# Side-chain changes in a nanobody designed against a YcfA-like protein

The target, a bacterial YcfA-like protein, has the sequence: MWYYNFVTKRQKRLEKVRNNPKNVRFEELDQLLLEFGFKRRQPRSGSSHFIYIRGQLRLTIPMNRPHLREVYVKSVVKLLDEIENE

The starting binder, a 118-residue nanobody, has the sequence: QVQLVESGGGLVRPGGSLRLSCAASGSVSDIDYMGWYRQAPGKQRELVARIWTGGLIVYADSVKGRFTISRDNAKNAVYLQMNSLKPEDTAVYYCNAGLKKEPRVQYWGQGTQVTVSS

This is the structural model for those sequences.
């Protein structure tokens, strides 16, 4: 039950982001990355970038307000699709 | 069709630097990302760095803080600045690219040898 509900919640979030990439807040993408097993690291040099690590992968996401840039969101979705097909 | 040509490999001592270049030609407007993989003898090919046209970047954790990938959209080129090189970075480095409309289709260069030896 827990595993099934987690996978369903993650998939719903991924589809929401995929279908509306122009209106994705940082917090929403952050939660999606965490659900895919990334761990967020604090920026070291006062940068507005956040670092996510999953296994051997290191991903850097620039913070933007009020919404992340659409092109970044679309690229993250493609990366997550690759991970899902592993 | 996309063609990729790497350059910049060579022999360097530990602690040294190299800059790899990859130029794309052909259907370059279809490219969604470009990146670098490497393969050492007896090992599987591994991702080193990738940059999407939107600016998203991924690195292998093993190269964090030492390698920097960048893209020149006007020249349809991608670069890998490799600093603080270690013997374990010794490998053939391959440029690769993926397409916007066919995300499972990837293109590969011929590879360029990087050797880090004391």
């Amino acid at each position: 039950m827990w595993y099934y509900n987690f996978v369903t919640k993650r998939q719903k979030r991924l589809e929401k982001v995929r279908n509306n990439p122009k209106n994705v807040r940082f917090e929403e993408l952050d939660q999606l990355l965490l659900e895919f097993g990334f761990k967020r690291r604090q920026p070291r040099s006062g940068s507005s970038h956040f670092i996510y690590i999953r296994g051997q992968l290191r991903l850097t996401i620039p913070m933007n307000r009020p919404h992340l840039r659409e092109v970044y969101v679309k690229s993250v979705v493609k990366l997550l699709d690759e991970i899902e097909n592993e | 069709q996309v063609q990729l040509v790497e350059s910049g490999g060579g022999l360097v001592r530990p602690g040294g630097s190299l800059r790899l270049s990859c130029a794309a030609s052909g259907s370059v407007s279809d490219i969604d990302y470009m990146g670098w993989y490497r393969q050492a003898p007896g090992k599987q090919r591994e991702l080193v760095a990738r940059i999407w046209t939107g600016g998203l970047i991924v690195y292998a954790d093993s190269v964090k803080g030492r390698f920097t990938i960048s893209r020149d959209n006007a020249k349809n080129a991608v670069y890998l600045q490799m600093n603080s090189l270690k013997p374990e970075d010794t490998a053939v480095y391959y440029c690769n690219a993926g397409l916007k409309k066919e995300p499972r289709v990837q293109y590969w260069g011929q590879g360029t040898q990087v050797t880090v030896s004391s």

The site on the target spans strand residues, including Leu57 to Ile61, and a helical surface from Val71 to Asn85. Numbering runs sequentially along each chain and follows no antibody scheme. All structures and effects on binding are computed, reflecting a model's assessment of the interface rather than any measurement.

Every change is made in the binder, and each design is compared with the baseline, the best design up to that point. The first baseline is the starting nanobody, which the model cannot place confidently on the target.

## Proline in place of Tyr59

Carrying proline in place of Tyr59 in CDR2, the predicted complex appears less stable than the baseline. Neither has a reliable pose. Proline restricts the backbone and lacks an amide hydrogen, so the cost may lie in the main chain.

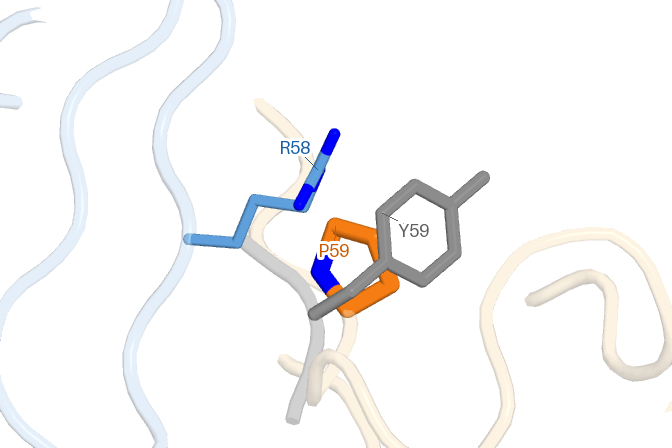
Proline in place of Tyr59 near target Arg58, with the old side chain in gray, the new in orange and target residues in blue. In every panel, a dashed line is a polar contact in that particular model; the text goes by what most predictions agree on, which may be fewer bonds.

## Phenylalanine in place of Leu56

The binder bearing phenylalanine in place of Leu56, also in CDR2, is predicted to engage the target about as tightly as the baseline does. The larger hydrophobic group leaves the pose uncertain, and leucine stays.

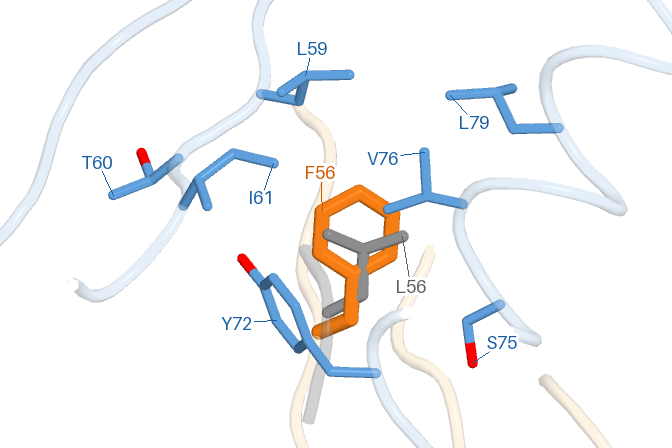
Phenylalanine in place of Leu56, with target Leu59, Tyr72, Val76 and Leu79.

## Isoleucine in place of Leu56

Our model suggests that isoleucine in place of Leu56 hinders recognition of the target. No dependable contacts explain this, but the two residues are isomers, which points to shape: isoleucine branches closer to the backbone.

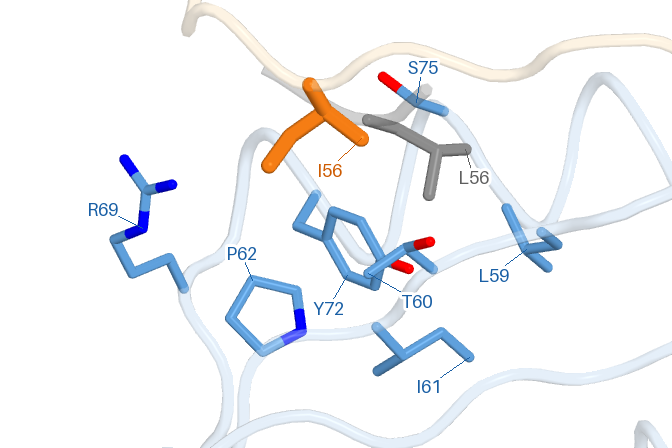
Isoleucine in place of Leu56, with target Leu59, Ile61, Tyr72 and Ser75.

## Phenylalanine in place of Gly55

Applied to the baseline, phenylalanine in place of Gly55 is predicted to disfavor binding. The pose remains unresolved. Glycine permits turns that strain other residues, and CDR2 may need that freedom here.

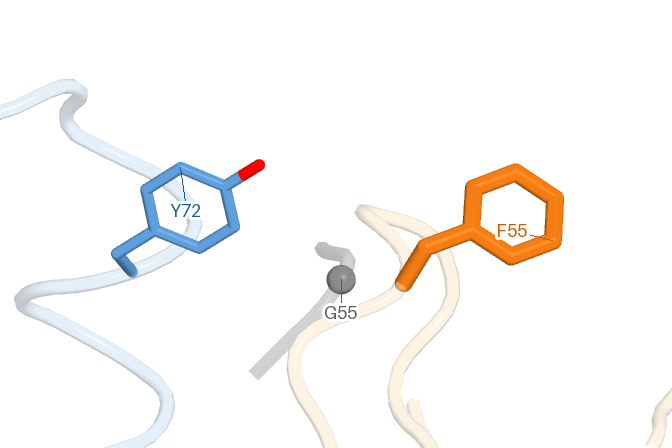
Phenylalanine in place of Gly55, near target Tyr72.

## Tyrosine in place of Gly55

On this prediction, tyrosine in place of Gly55 would make binding weaker. Again there is no trustworthy pose, though two aromatic rings faring alike suggests a problem of bulk or lost flexibility.

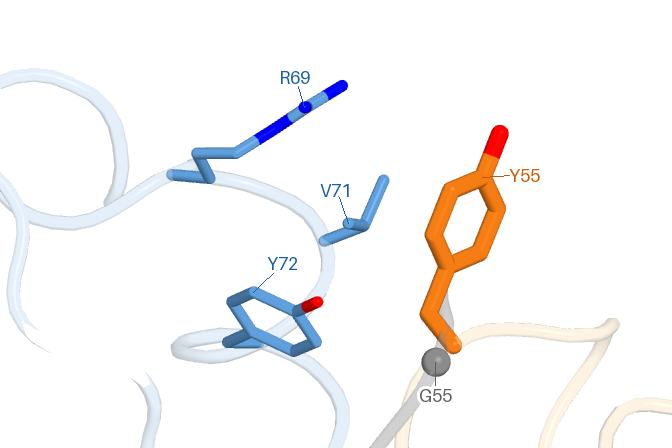
Tyrosine in place of Gly55, with target Arg69, Val71 and Tyr72.

## Tyrosine in place of Ile57

For tyrosine in place of Ile57 in CDR2, the forecast is likely worse binding. With the binder's position still uncertain, contacts offer no explanation, and the starting sequence remains the baseline.

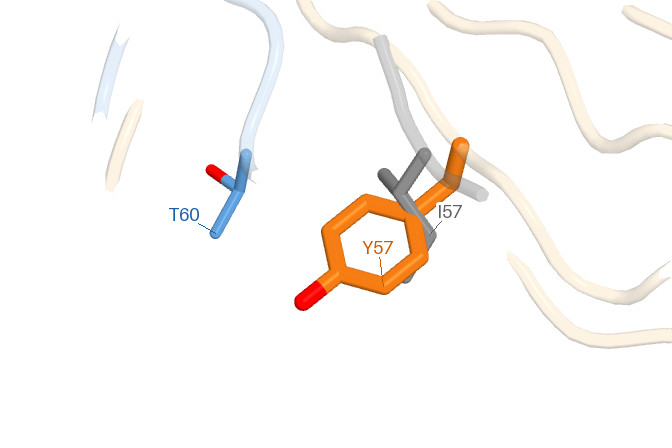
Tyrosine in place of Ile57, near target Thr60.

## Tyrosine in place of Trp52

Carrying tyrosine in place of Trp52, the modelled complex appears more stable than the baseline. A confident pose emerges, with Tyr52 resting against Ser75 on the target's helix. The smaller ring may let CDR2 settle where tryptophan is too bulky. This design becomes the baseline.

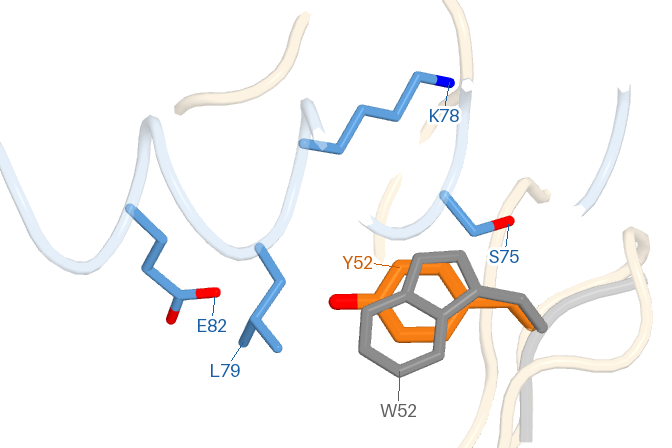
Tyrosine in place of Trp52, with target Ser75, Lys78, Leu79 and Glu82.

## Changes at Gly55, Leu56 and Val58

The binder bearing arginine in place of Gly55 and isoleucine in place of both Leu56 and Val58 is predicted to engage the target far less tightly than the baseline does.

In the baseline, Gly55 grazes target Tyr72, Leu56 lies against target Tyr72, Ser75 and Val76, and Val58 meets target Leu57. The new design has no reliable pose. Earlier results cast suspicion on positions 55 and 56, but the three effects cannot be separated.

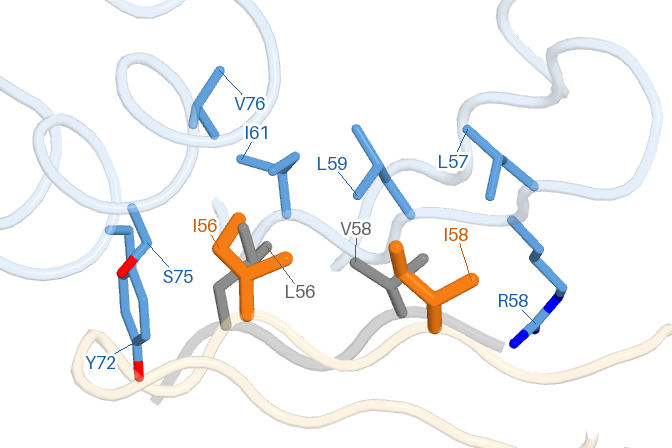
Isoleucine in place of Leu56 and Val58, with target Leu57, Leu59, Tyr72 and Val76.

## Changes at Leu56, Tyr59 and Gln106

Our model suggests that phenylalanine in place of Leu56, lysine in place of Tyr59 and arginine in place of Gln106 together enhance recognition of the target.

Phe56 keeps leucine's contacts and also reaches target Leu59 and Leu79, bridging hydrophobic residues of strand and helix. Lys59 retains tyrosine's backbone-to-backbone hydrogen bond with target Arg58. In CDR3, Arg106 forms a salt bridge with target Glu82, which glutamine only brushes. The binder's Val58 also gains contact with target Leu59.

Both packing and charge pairing could contribute, but no single change can be credited, particularly as Phe56 alone is neutral in the starting sequence. All three enter the baseline.

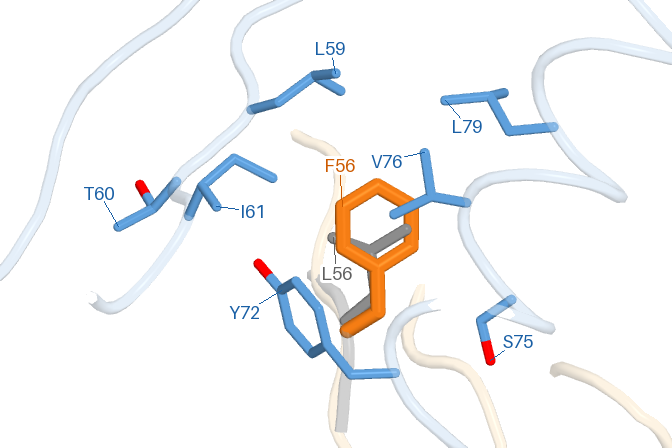
Phenylalanine in place of Leu56, among target Leu59, Tyr72, Ser75, Val76 and Leu79.

## Changes at Tyr52, Ile57 and Arg106

Applied to the baseline, phenylalanine in place of Tyr52, asparagine in place of Ile57 and isoleucine in place of Arg106 are predicted to disfavor binding strongly.

The pose becomes uncertain. The ring beside target Ser75 loses its hydroxyl, the residue skimming target Arg58 to Thr60 turns polar, and the charge paired with target Glu82 disappears. Any of these might be responsible.

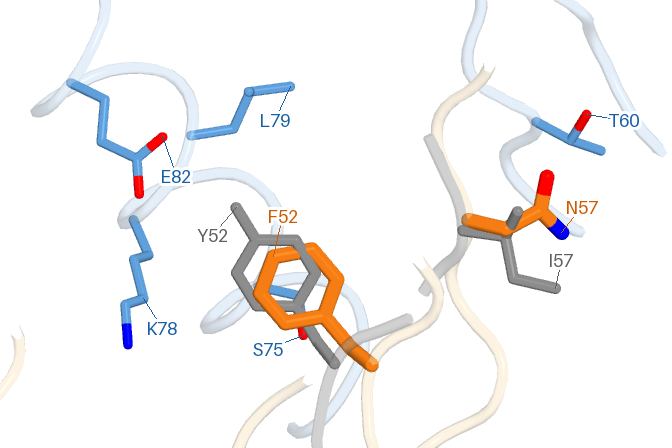
Phenylalanine in place of Tyr52 and asparagine in place of Ile57, with target Thr60, Ser75 and Leu79.

## Tyrosine in place of Arg50

On this prediction, tyrosine in place of Arg50 in CDR2 would make binding much weaker. Arg50 forms a salt bridge with target Glu82, which a neutral ring cannot reproduce, and the model no longer docks the binder reliably. Arg106 alone seems unable to compensate.

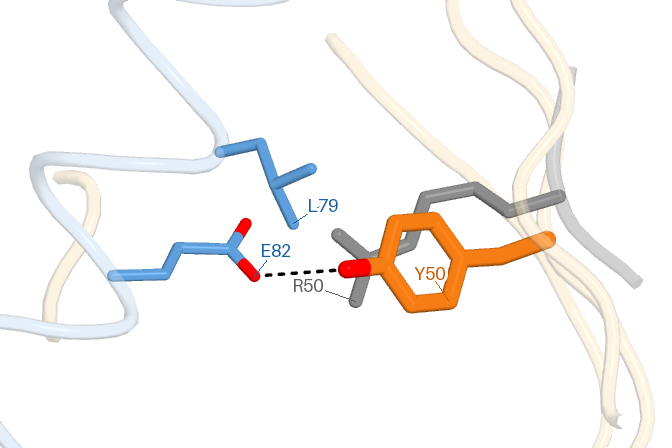
Tyrosine in place of Arg50, with target Leu79 and Glu82.

## Tyrosine in place of Lys100

For tyrosine in place of Lys100 in CDR3, the forecast is likely much worse binding. The ring packs against target Lys78, which lysine scarcely reaches, and the binder's Tyr33 gains a hydrogen bond to target Glu82. However, Val58 loses contact with target Leu59. The binder may shift unfavorably, although these contacts do not readily explain so large a decline.

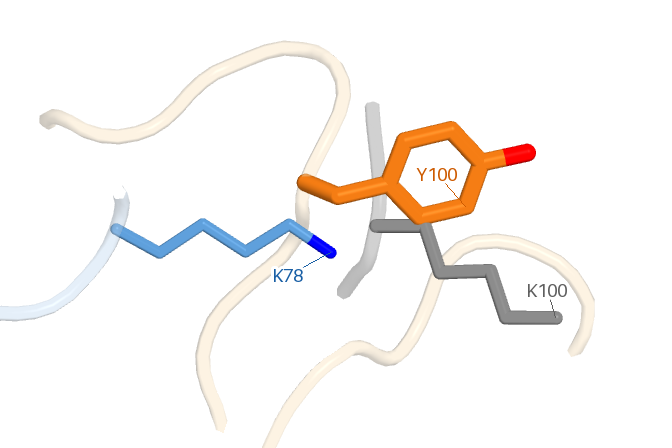
Tyrosine in place of Lys100, beside target Lys78.

## Isoleucine in place of Phe56

Carrying isoleucine in place of Phe56, the predicted complex appears far less stable than the baseline. Phenylalanine nestles among target Leu59, Tyr72, Ser75, Val76 and Leu79, whereas isoleucine yields no convincing pose. Since leucine can support a pose, early branching and shorter reach seem likelier causes than the loss of aromaticity alone.

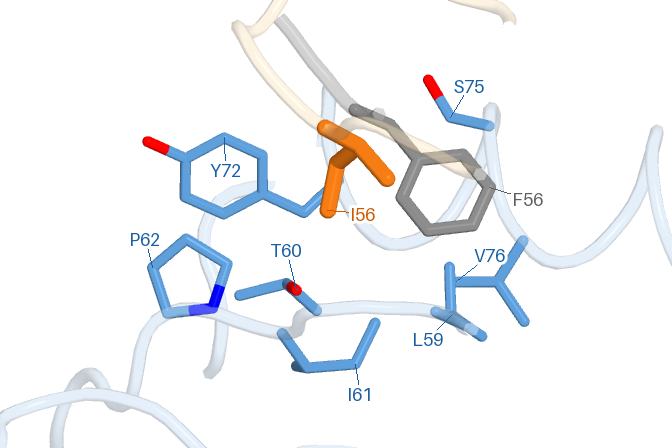
Isoleucine in place of Phe56, with target Leu59, Tyr72, Ser75 and Val76.

## Serine in place of Gly54

The binder bearing serine in place of Gly54 in CDR2 is predicted to engage the target more tightly than the baseline does. Glycine makes only glancing contact with target Arg69, Val71, Tyr72 and Ser75. Serine packs against Val71 and hydrogen-bonds to Ser75, suggesting that a small polar group fits this gap beside the helix. Ser54 joins the baseline.

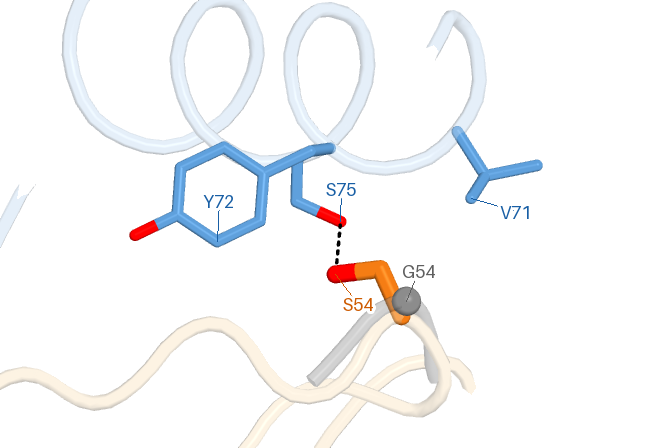
Serine in place of Gly54, with target Val71, Tyr72 and Ser75.

## Arginine in place of Lys59

Our model suggests that arginine in place of Lys59 has little effect on recognition of the target. The backbone hydrogen bond with target Arg58 persists, although the new side chain brings a like charge close to that residue. A main-chain role would explain why tyrosine, lysine and arginine all make this bond while proline fares poorly. Lys59 is kept.

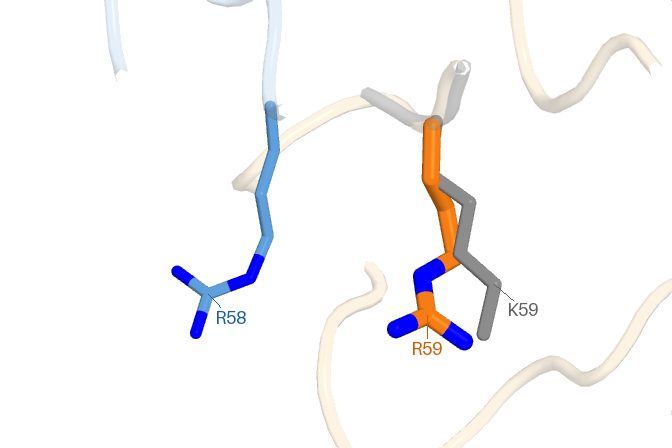
Arginine in place of Lys59, beside target Arg58.

## Asparagine in place of Ser54

Applied to the baseline, asparagine in place of Ser54 is predicted to disfavor binding strongly. Serine's contacts with target Val71 and Ser75 give way to an uncertain pose. Asparagine can also form hydrogen bonds, so its greater size is the likelier obstacle in a space that accepts glycine and serine.

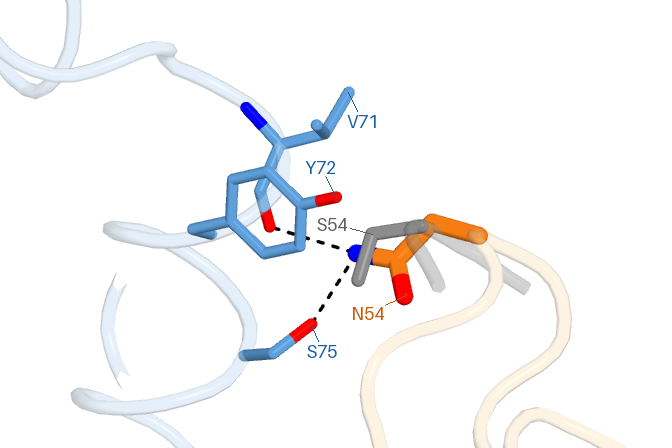
Asparagine in place of Ser54, with target Val71, Tyr72 and Ser75.

## Changes at Arg50, Ser54 and Phe56

On this prediction, tyrosine in place of Arg50, with arginine in place of both Ser54 and Phe56, would make binding much weaker.

No dependable pose remains. The design removes a salt bridge to target Glu82, puts a long side chain beside target Val71 and Ser75, and introduces charge where Phe56 meets a largely hydrophobic patch, now including target Ile61. Tyr50 is already costly alone, so the arginines' share is unknown.

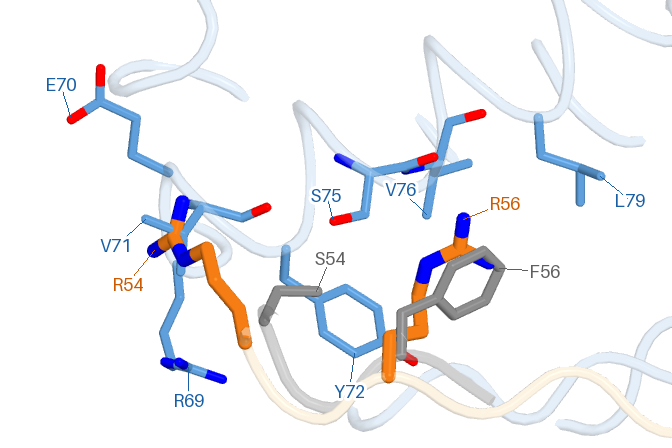
Arginine in place of Ser54 and Phe56, laid onto the earlier design's pose, with target Val71, Tyr72, Ser75 and Leu79.

## Changes at Arg50, Ile57 and Val58

For tyrosine in place of both Arg50 and Ile57, with isoleucine in place of Val58, the forecast is likely much worse binding.

The model cannot position this binder with confidence. Arg50's salt bridge to target Glu82 is forfeited, while Ile57 and Val58, which respectively skim the target's strand and pack against its Leu59, both grow. Each tyrosine is unfavorable when tested alone, leaving the effect of Ile58 unresolved.

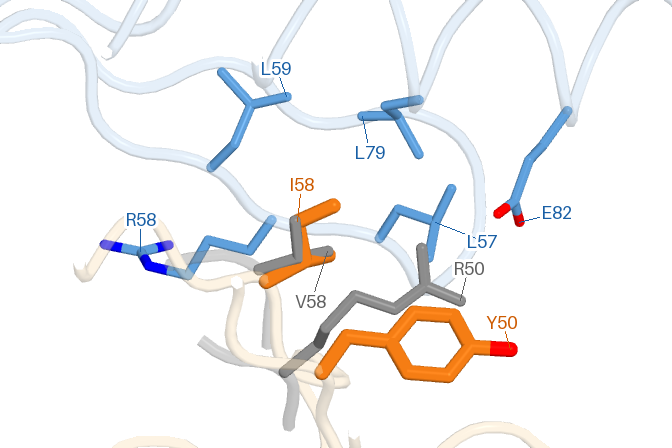
Isoleucine in place of Val58 and tyrosine in place of Arg50, with target Leu57, Leu59, Leu79 and Glu82.

## The resulting design

The best design overall carries Tyr52, Ser54, Phe56, Lys59 and Arg106. It has a confidently modelled interface and is predicted to bind far better than the starting nanobody.

Its sequence is: QVQLVESGGGLVRPGGSLRLSCAASGSVSDIDYMGWYRQAPGKQRELVARIYTSGFIVKADSVKGRFTISRDNAKNAVYLQMNSLKPEDTAVYYCNAGLKKEPRVRYWGQGTQVTVSS

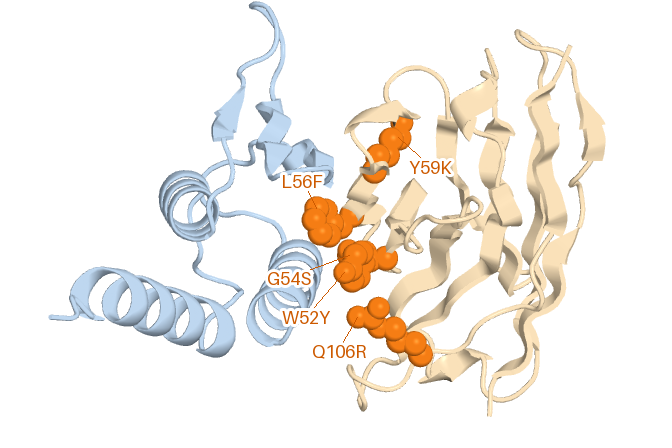
The whole final complex, with the target in pale blue, the binder in pale orange and side chains that differ from the start as orange spheres.

## What the target asks of a binder

The predictions favor an interface centered on CDR2. Position 56 suits a large hydrophobic side chain, here phenylalanine, spanning the target's strand (Leu59, Ile61) and helix (Tyr72, Ser75, Val76, Leu79), with Val58 alongside. Near target Ser75, they prefer tyrosine to tryptophan at 52 and a small hydrogen-bonding serine at 54. Target Glu82 calls for positive charge, supplied by Arg50 and Arg106, with the clearer evidence for Arg50.

Position 59 appears to contribute through its backbone bond to target Arg58, and accepts lysine or arginine. Further modelled contacts come from the binder's Asp32 and Asp61, never varied, which form salt bridges with target Lys78 and Arg58 respectively. The binder's Lys100 also makes a backbone hydrogen bond to target Lys78.

The predictions argue against isoleucine at 56, side chains larger than serine at 54, replacing Gly55 with a bulky residue, proline at 59, and tyrosine at 50, 57 or 100.